# A nanobody against a STAS/SEC14 domain-containing protein

The surface this nanobody comes to cover is made of helices, a neighbouring strand and the loops beside them. It belongs to a STAS/SEC14 domain-containing protein from Oceanicoccus sagamiensis, of which the sequence below may be a single domain.

Target: MLKLKPPKLVVLMSIKSVWESKHQLYNLYLGKVGVDDLIEATLHFSGSAKADDLHTIICDWTLADIADMTVADLDRLVAHVGAWAKTSPDVKQAVVMPGDESRQGLASMYGFLSDNLPWQVEVFASLEEARAWLDA

Starting nanobody: QVQLQESGGGLVQAGGSLRLSCAASGYTDSINATGWYRQAPGKEREFVAAIFRNGRTYYADSVKGRFTISRDNAKNTVYLQMNSLKPEDTAVYYCAARPRRGGRRSYWGQGTQVTVSS

Predicted starting complex, target first:
């Protein structure tokens, strides 16, 4: 019996990433996502040669479980994003966070914490709105 | 346009209290969140506290339990009550206001100095 192999496994943990162009990175967060995973991903992409051409990032939280994420976690993440932003300053980051008030509030807090950075950070309830903003 | 004016800074002994004010003027209906950052000499600016239009509040761990953020909508003013002050709280405190609509940068005040002597 022929065994079907799944497509290339891109999610061992919680983040699936795709370069949609040399300028645009799409990140899909799946299931429970911890801040240490986000920091590791930040370090990985900031150290990538592809970061030299990066202008837009979509961070899609549609399928993510963020029940354990705290403001302290976001503050730690923003410190690492800030280091990345010093080397890649011309970036728009679209955060897609559909869901209830708690989820939207946490995403809005990330936006507020990121106001110190050169990146343009914006929060959206849908991927469609995020892509429209990035294409404008 | 929105303008922010901080006040209430000064010199205080460790263990003491200060109350900072951030008065907003201009097109204040556009604001979704107002909060405080601080910057000590030689350090990067760090988040302190924020209050959102819906009344929800957030605090950095280093100030939780000692600082309280509040808002007077009639005066378009946000307050930071700082209790049990420590020398480590010494910094320039900046008020920041984040717009409701995306694609706009936050507004910043000029800062107010808080000095906590031992």
């Amino acid at each position: 019996m022929l065994k079907l192999k799944p497509p290339k496994l891109v999610v061992l943990m919680s983040i699936k990433s795709v370069w949609e162009s040399k300028h645009q990175l799409y990140n899909l967060y799946l299931g429970k996502v911890g801040v240490d995973d986000l920091i590791e991903a930040t370090l990985h992409f900031s150290g990538s040669a592809k970061a030299d051409d990066l202008h837009t990032i979509i961070c899609d939280w549609t399928l993510a479980d963020i029940a354990d994420m705290t403001v302290a976690d976001l503050d730690r993440l923003v410190a690492h994003v800030g280091a990345w932003a010093k080397t890649s300053p011309d970036v728009k980051q679209a955060v897609v966070m559909p869901g209830d008030e708690s989820r939207q509030g946490l995403a809005s807090m990330y936006g507020f914490l990121s106001d110190n950075l050169p990146w343009q950070v914006e929060v959206f309830a849908s991927l469609e709105e995020a892509r429209a903003w990035l294409d404008a | 346009q929105v303008q922010l004016q901080e006040s209430g800074g000064g010199l205080v002994q460790a263990g003491g209290s200060l109350r900072l004010s951030c008065a907003a003027s201009g097109y204040t209906d556009s604001i979704n969140a107002t909060g405080w950052y601080r910057q000590a000499p030689g350090k990067e600016r760090e988040f302190v506290a924020a209050i959102f239009r819906n009344g929800r509040t957030y605090y950095a761990d280093s100030v939780k339990g000692r600082f309280t953020i509040s808002r007077d909508n009639a005066k378009n003013t946000v307050y930071l009550q700082m209790n049990s002050l420590k020398p480590e709280d010494t910094a320039v405190y900046y008020c920041a206001a984040r717009p409701r609509r995306g694609g706009r940068r936050s507004y910043w005040g000029q800062g107010t100095q808080v000095t906590v002597s031992s």

Residues are numbered sequentially along each chain, not by an antibody scheme, and CDR1, CDR2 and CDR3 are the nanobody's variable loops. Every structure and outcome here is computed, and nothing is measured in a laboratory. Each step is compared with the baseline, the best design up to that point.

## Positions across the variable loops

Problem 1. What does p.Asn54Leu, in the binder's CDR2, do to the starting design?

Solution. Predicted affinity is essentially unchanged, and the replacement is not kept. Neither version can be placed reliably on the target, so there are no contacts from which to judge this exchange of a polar amide for a hydrocarbon.

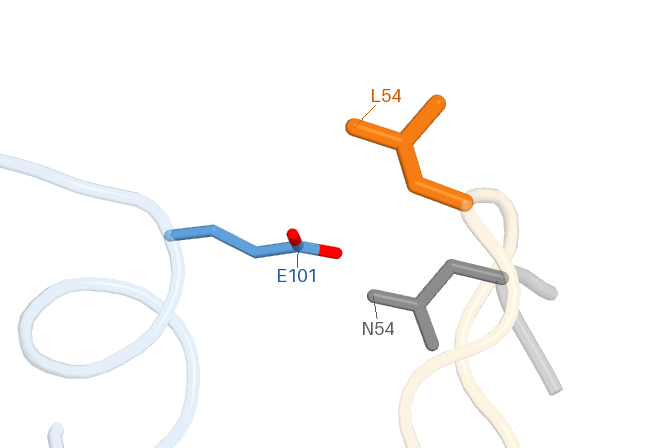
Binder p.Asn54Leu near target Glu101, with the old side chain gray, the new one orange and the target blue. These views use one predicted model apiece and draw its polar contacts as dashes; some don't hold up in repeat predictions, and the text doesn't count them.

Problem 2. How does p.Ala96Val, at the base of CDR3, fare?

Solution. It is predicted to strengthen binding greatly and enters the baseline. The previously unsettled binder now takes a defined position, with its Val96 against target Phe112. The added methyl groups plausibly give that aromatic ring a better nonpolar surface to rest on.

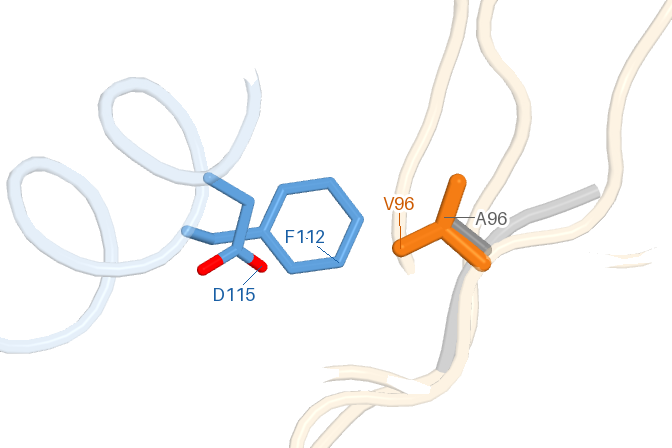
Binder p.Ala96Val with target Phe112 and Asp115.

Problem 3. What follows from p.Gly35Leu in CDR1?

Solution. Predicted affinity decreases sharply, so glycine stays. Binder Gly35 only grazes target Phe112, and with leucine there is no dependable binding arrangement. Having no side chain, glycine probably leaves room that the ring needs.

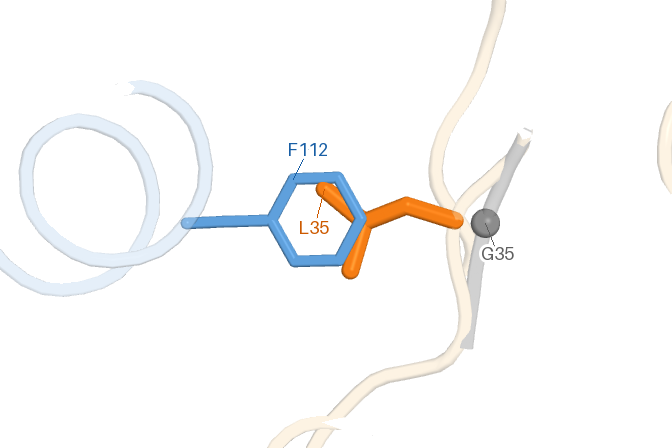
Binder p.Gly35Leu, laid onto the earlier design's pose, with target Phe112.

## CDR3 and the target's strand

Problem 4. What is the effect of p.Arg101Val in CDR3?

Solution. The replacement is predicted to weaken binding and is dropped. Both side chains merely brush target Glu122, while elsewhere binder Arg56 loses its contact with target Ser102. Removing a positive charge near an acidic residue may account for the cost.

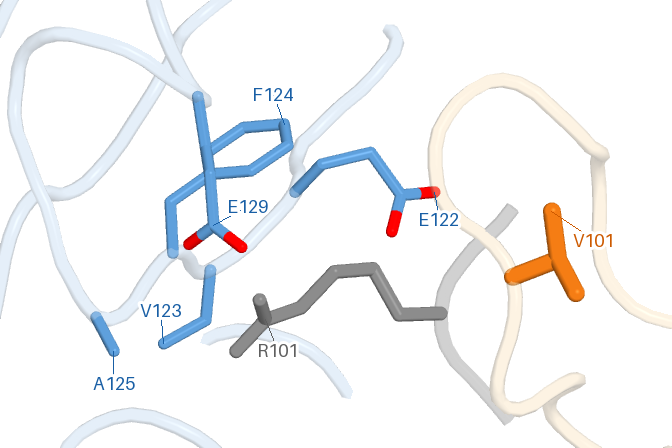
Binder p.Arg101Val with target Glu122, Phe124 and Glu129.

Problem 5. What happens when p.Arg101His and p.Gly102Leu are made together in CDR3?

Solution. Predicted affinity decreases, and neither is kept. Binder His101 lacks even arginine's faint contact with target Glu122. Binder Leu102 lies against target Glu122, Phe124 and Trp133, where glycine only skimmed Glu122. Binder Arg45 and Trp108 also gain contacts with target Asn116, though binder Arg56 leaves target Ser102. The lost charge may outweigh the added packing, but the two replacements cannot be separated.

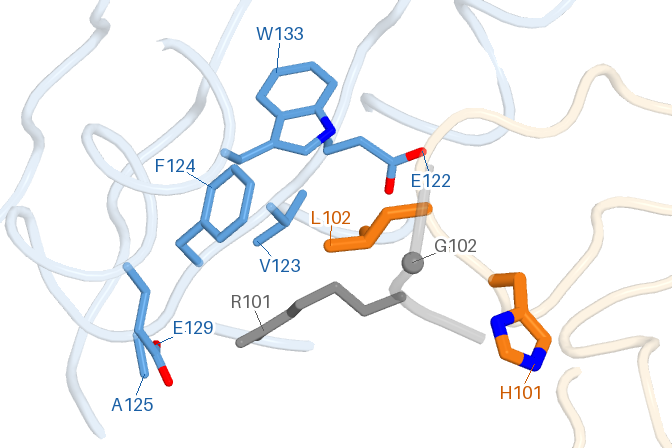
Binder p.Arg101His and p.Gly102Leu with target Glu122, Phe124, Glu129 and Trp133.

## Along the target's helical face

Problem 6. How does the design respond to p.Arg56Asn in CDR2?

Solution. Weaker binding is predicted, and the baseline stands. Binder Arg56 rests against target Glu101 and Ser102, whereas asparagine scarcely reaches Glu101. Arginine's length and positive charge both seem suited to this acidic spot.

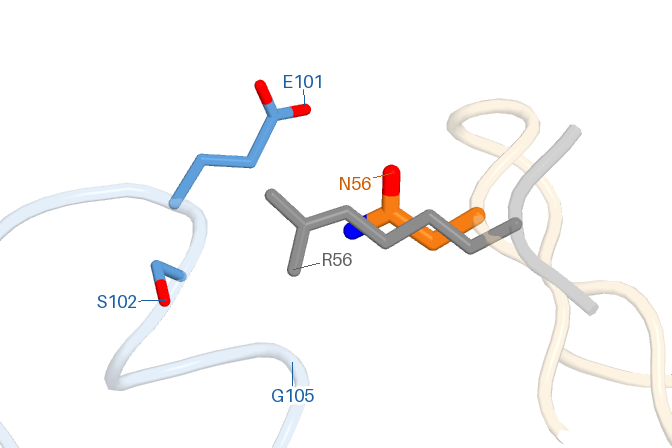
Binder p.Arg56Asn with target Glu101, Ser102 and Gly105.

Problem 7. What if p.Arg56Asn is paired with p.Arg98Lys in CDR3?

Solution. The pair is predicted to weaken binding and is set aside. Binder Asn56 again makes only a glancing contact with target Glu101. Binder Arg98 hydrogen-bonds to the backbone of target Gly111 and Val121, lies against Gly111, Phe112 and Asp115, and forms a salt bridge with Asp115. Lysine keeps the bridge and the Phe112 contact but, lacking arginine's broad guanidinium group, makes neither backbone bond. Since p.Arg56Asn is unfavorable alone, lysine's own effect remains uncertain.

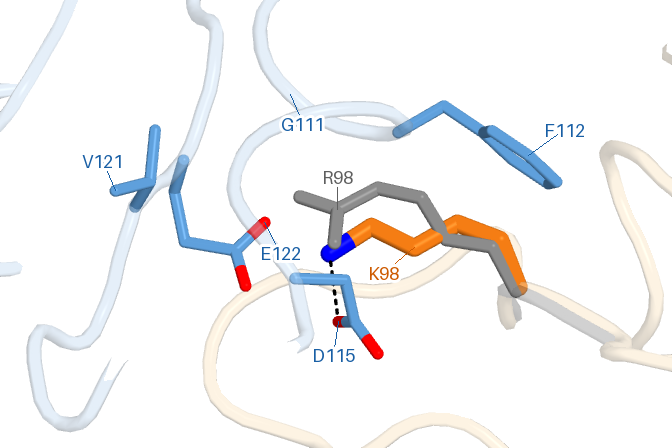
Binder p.Arg98Lys with target Gly111, Phe112, Asp115 and Val121.

Problem 8. What does p.Ser106Ile, late in CDR3, do?

Solution. A large decrease in predicted affinity rules it out. Binder Ser106 sits against target Asp115 and hydrogen-bonds to it, while the isoleucine variant has no reliable placement. A bulky, branched hydrocarbon probably crowds the carboxylate without offering it a polar partner.

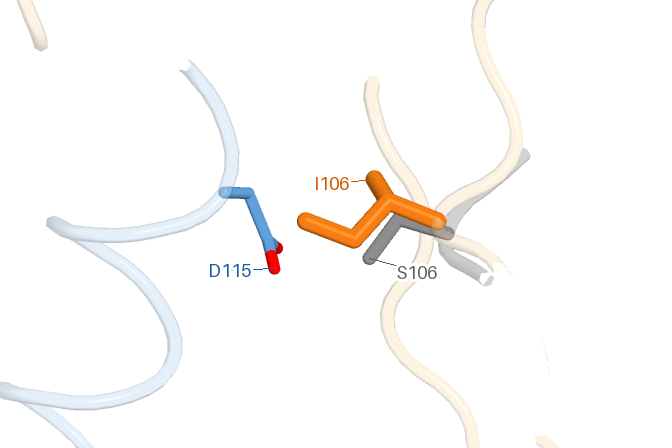
Binder p.Ser106Ile, laid onto the earlier design's pose, with target Asp115.

Problem 9. How does p.Arg56Thr in CDR2 compare with the baseline?

Solution. Predicted affinity decreases, so arginine remains. Its contacts with target Glu101 and Ser102 disappear, and threonine finds no lasting substitute. As with asparagine, a short neutral side chain appears unable to span the gap.

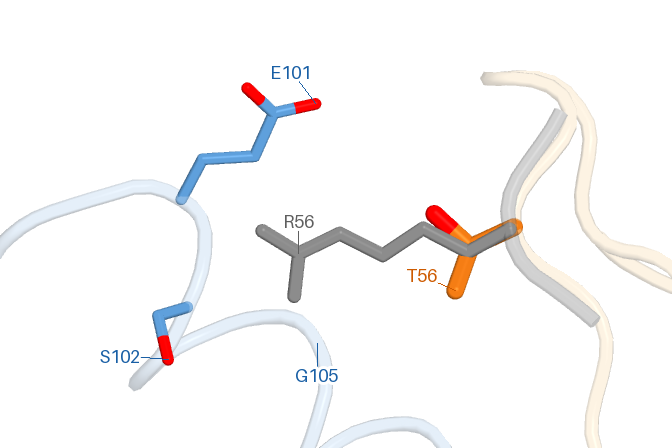
Binder p.Arg56Thr with target Glu101, Ser102 and Gly105.

Problem 10. What comes of p.Asn54Phe in CDR2?

Solution. It is predicted to weaken binding greatly and is discarded. Binder Asn54 hardly meets target Glu101, whereas phenylalanine presses against it. Covering a charged group with a nonpolar ring may be costly. Leucine's neutral result here says little, because it comes from a design with no settled position.

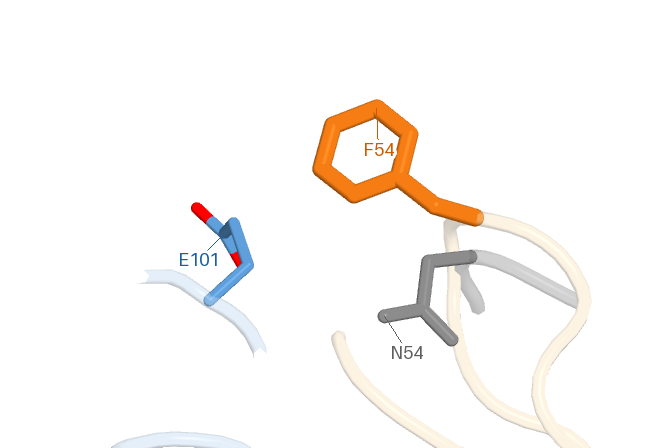
Binder p.Asn54Phe with target Glu101.

## The rim of the interface

Problem 11. What is the result of p.Asn32Asp in CDR1?

Solution. Predicted affinity increases, and Asp32 joins Val96 in the baseline binder. Neither asparagine nor the negatively charged aspartate holds a persistent contact with the target, and binder Arg56 even loses its packing against target Ser102. The contacts do not explain this gain.

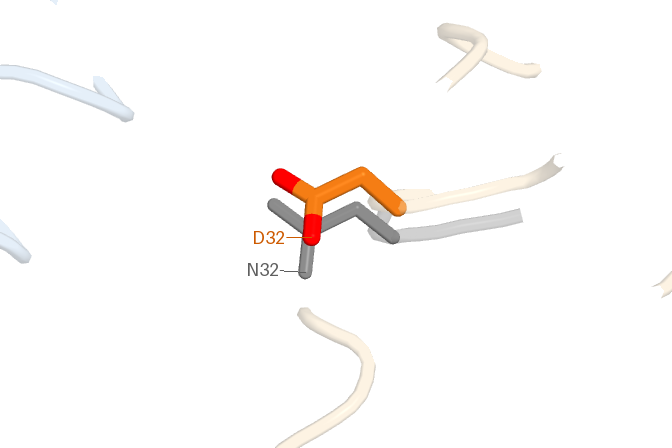
Binder p.Asn32Asp, with no target residue close enough to be drawn.

Problem 12. What do p.Arg53Ser in CDR2 and p.Arg105Asn in CDR3 do together?

Solution. Predicted affinity stays about level, and the baseline is retained. Binder position 53 has no consistent target contact in either form. Binder Arg105 hydrogen-bonds to the backbone of target Leu117 and Pro118, and asparagine lets go of that loop. These bonds may be worth little, unless the two replacements offset each other.

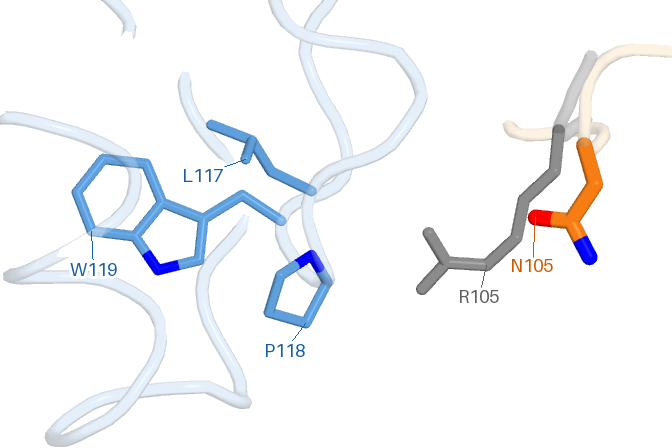
Binder p.Arg105Asn with target Leu117, Pro118 and Trp119.

## The helical face and its neighbouring strand

Problem 13. How does p.Ala33Val in CDR1 turn out?

Solution. Binding is predicted to weaken, so alanine stays. Both residues touch target Phe112, but the surroundings change. Binder Val96 firms up its contact with the ring, binder Ala50 loses its own, and binder Tyr58 gives up a hydrogen bond to the backbone of target Gly105. Extra bulk here seems to disturb the fit around the ring.

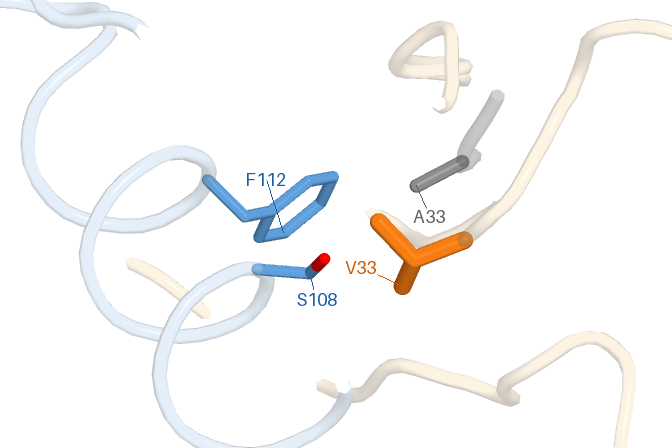
Binder p.Ala33Val with target Ser108 and Phe112.

Problem 14. What follows from combining p.Arg101Tyr and p.Ser106Thr in CDR3?

Solution. Predicted affinity decreases steeply, and both are dropped. Where binder Arg101 lightly touches target Glu122 and Glu129, tyrosine hydrogen-bonds to target Gln104 and lies against it, Val123, Phe124 and Ala125. Binder Thr106 still touches target Asp115 but lacks serine's hydrogen bond.

The whole binder shifts. Its Asp32 and Arg45 gain hydrogen bonds to target Ser108 and Asn116, respectively, and its Val96 settles against target Phe112. However, its Ala50 leaves target Met109, and its Tyr58 and Arg98 lose their bonds to the backbone of target Gly105 and Gly111. The new contacts may come at the expense of better ones, though neither replacement can be blamed alone.

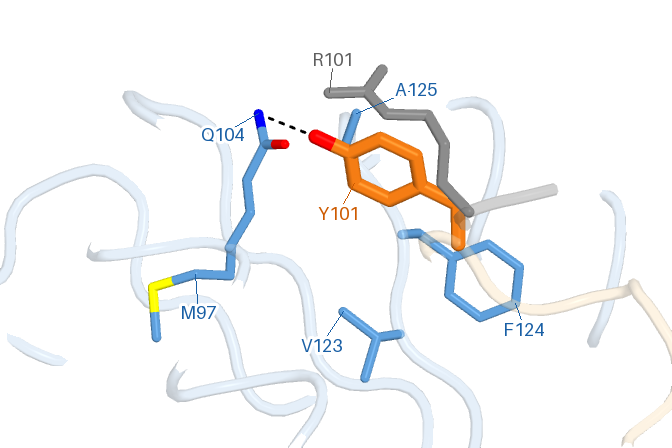
Binder p.Arg101Tyr, with the old binder laid onto the new pose, beside target Gln104, Val123, Phe124 and Ala125.

Problem 15. What is the effect of p.Phe52Tyr in CDR2 with p.Arg104Leu in CDR3?

Solution. Much weaker binding is predicted, and the baseline holds. Beforehand, binder Phe52 rests on target Ser108 and Met109, and binder Arg104 grazes target Glu122. Afterwards, the complex is too uncertain to read. An awkwardly placed hydroxyl, a lost positive charge or both could be responsible.

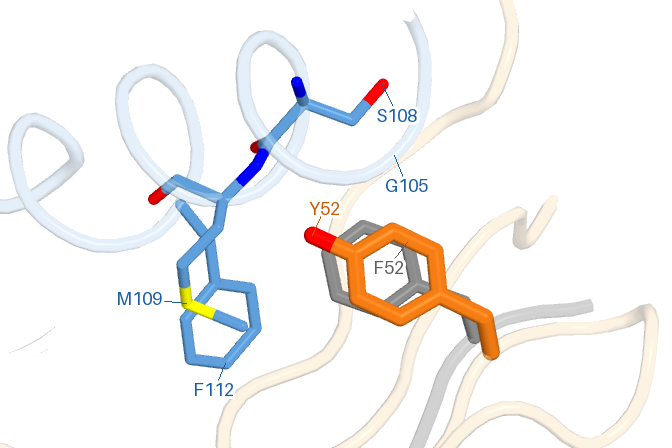
Binder p.Phe52Tyr with target Gly105, Ser108, Met109 and Phe112.

Problem 16. What does p.Arg98Pro do in CDR3?

Solution. It is predicted to weaken binding severely and is rejected. The variant has no dependable position on the target. Proline cannot supply arginine's hydrogen bonds to target Gly111 and Val121 or its salt bridge with target Asp115, and its rigid ring may also distort the loop.

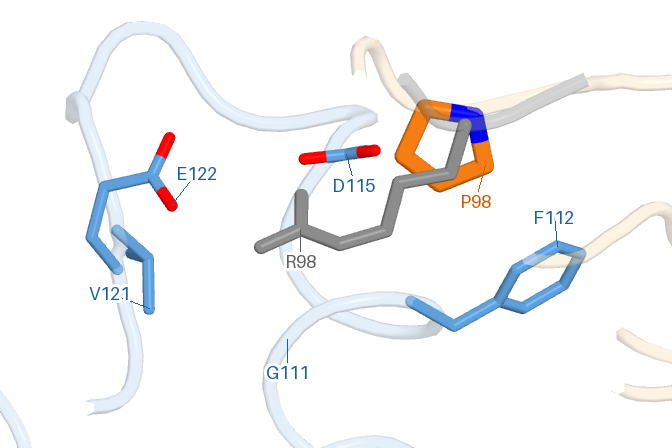
Binder p.Arg98Pro, laid onto the earlier design's pose, with target Gly111, Phe112, Asp115 and Val121.

Problem 17. How do p.Phe52Ile in CDR2 and p.Ser106Gly in CDR3 fare together?

Solution. Predicted affinity increases, and both enter the baseline. Binder Ile52 keeps phenylalanine's contacts with target Ser108 and Met109 and adds Gly105. Binder Gly106 uses its backbone to preserve a hydrogen bond to target Asp115.

Elsewhere, binder Asp32 gains a hydrogen bond to target Ser108, and binder Arg56 returns to target Ser102. Binder Tyr58 trades its hydrogen bond to target Gly105 for packing, and binder Arg98 loses its salt bridge with target Asp115. Smaller residues may let the surfaces seat better, but the credit belongs to the pair.

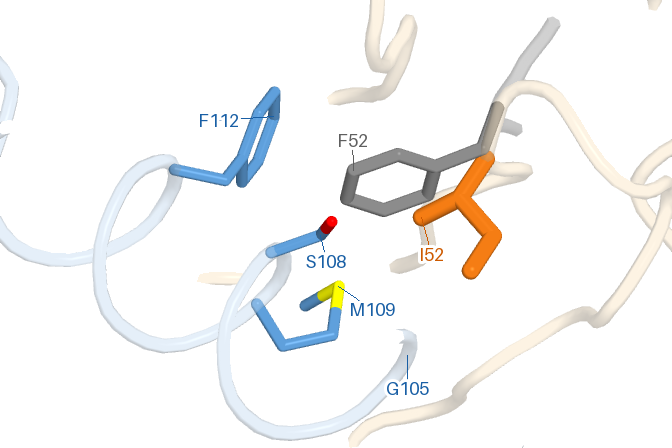
Binder p.Phe52Ile with target Gly105, Ser108, Met109 and Phe112.

## The whole interface

The best design carries p.Asn32Asp, p.Phe52Ile, p.Ala96Val and p.Ser106Gly. Its interface is modelled with confidence, and its predicted affinity is far higher than that of the starting nanobody.

Final nanobody: QVQLQESGGGLVQAGGSLRLSCAASGYTDSIDATGWYRQAPGKEREFVAAIIRNGRTYYADSVKGRFTISRDNAKNTVYLQMNSLKPEDTAVYYCVARPRRGGRRGYWGQGTQVTVSS

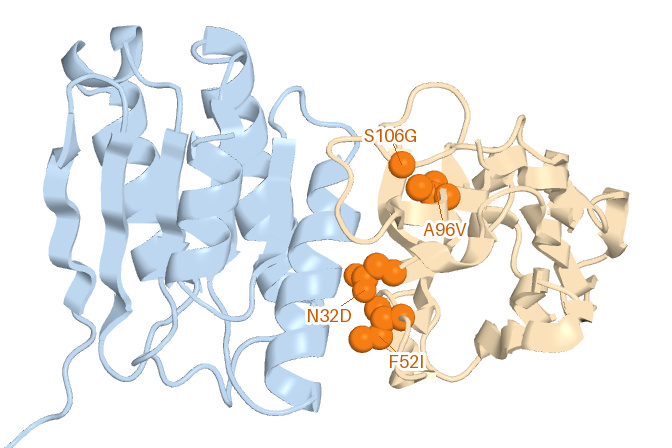
The final complex, with the target pale blue, the binder pale orange and the side chains that differ from the start as orange spheres.

The predictions favor a closely fitted nonpolar cradle for target Phe112, built from binder Ala33, Tyr37, Phe47, Ala50 and Val96. Size matters by position: valine helps at binder position 96, while Ala33 and Gly35 are best left small. Nearby, binder Phe47, Ala50, Ile52 and Tyr58 cover target Met109.

Around this core, they favor polar partners for the target's backbone and acidic residues. Binder Arg98 reaches the backbone of target Gly111 and Val121, binder Arg56 reaches target Ser102, and binder Arg101 ends up in a salt bridge with target Glu129. Aspartate suits binder position 32, and position 106 appears to want a small residue able to hydrogen-bond to target Asp115.

The changes to avoid in the binder are replacing those arginines, putting a branched side chain at 106 and placing phenylalanine at 54. Larger side chains can add contacts even as predicted affinity decreases.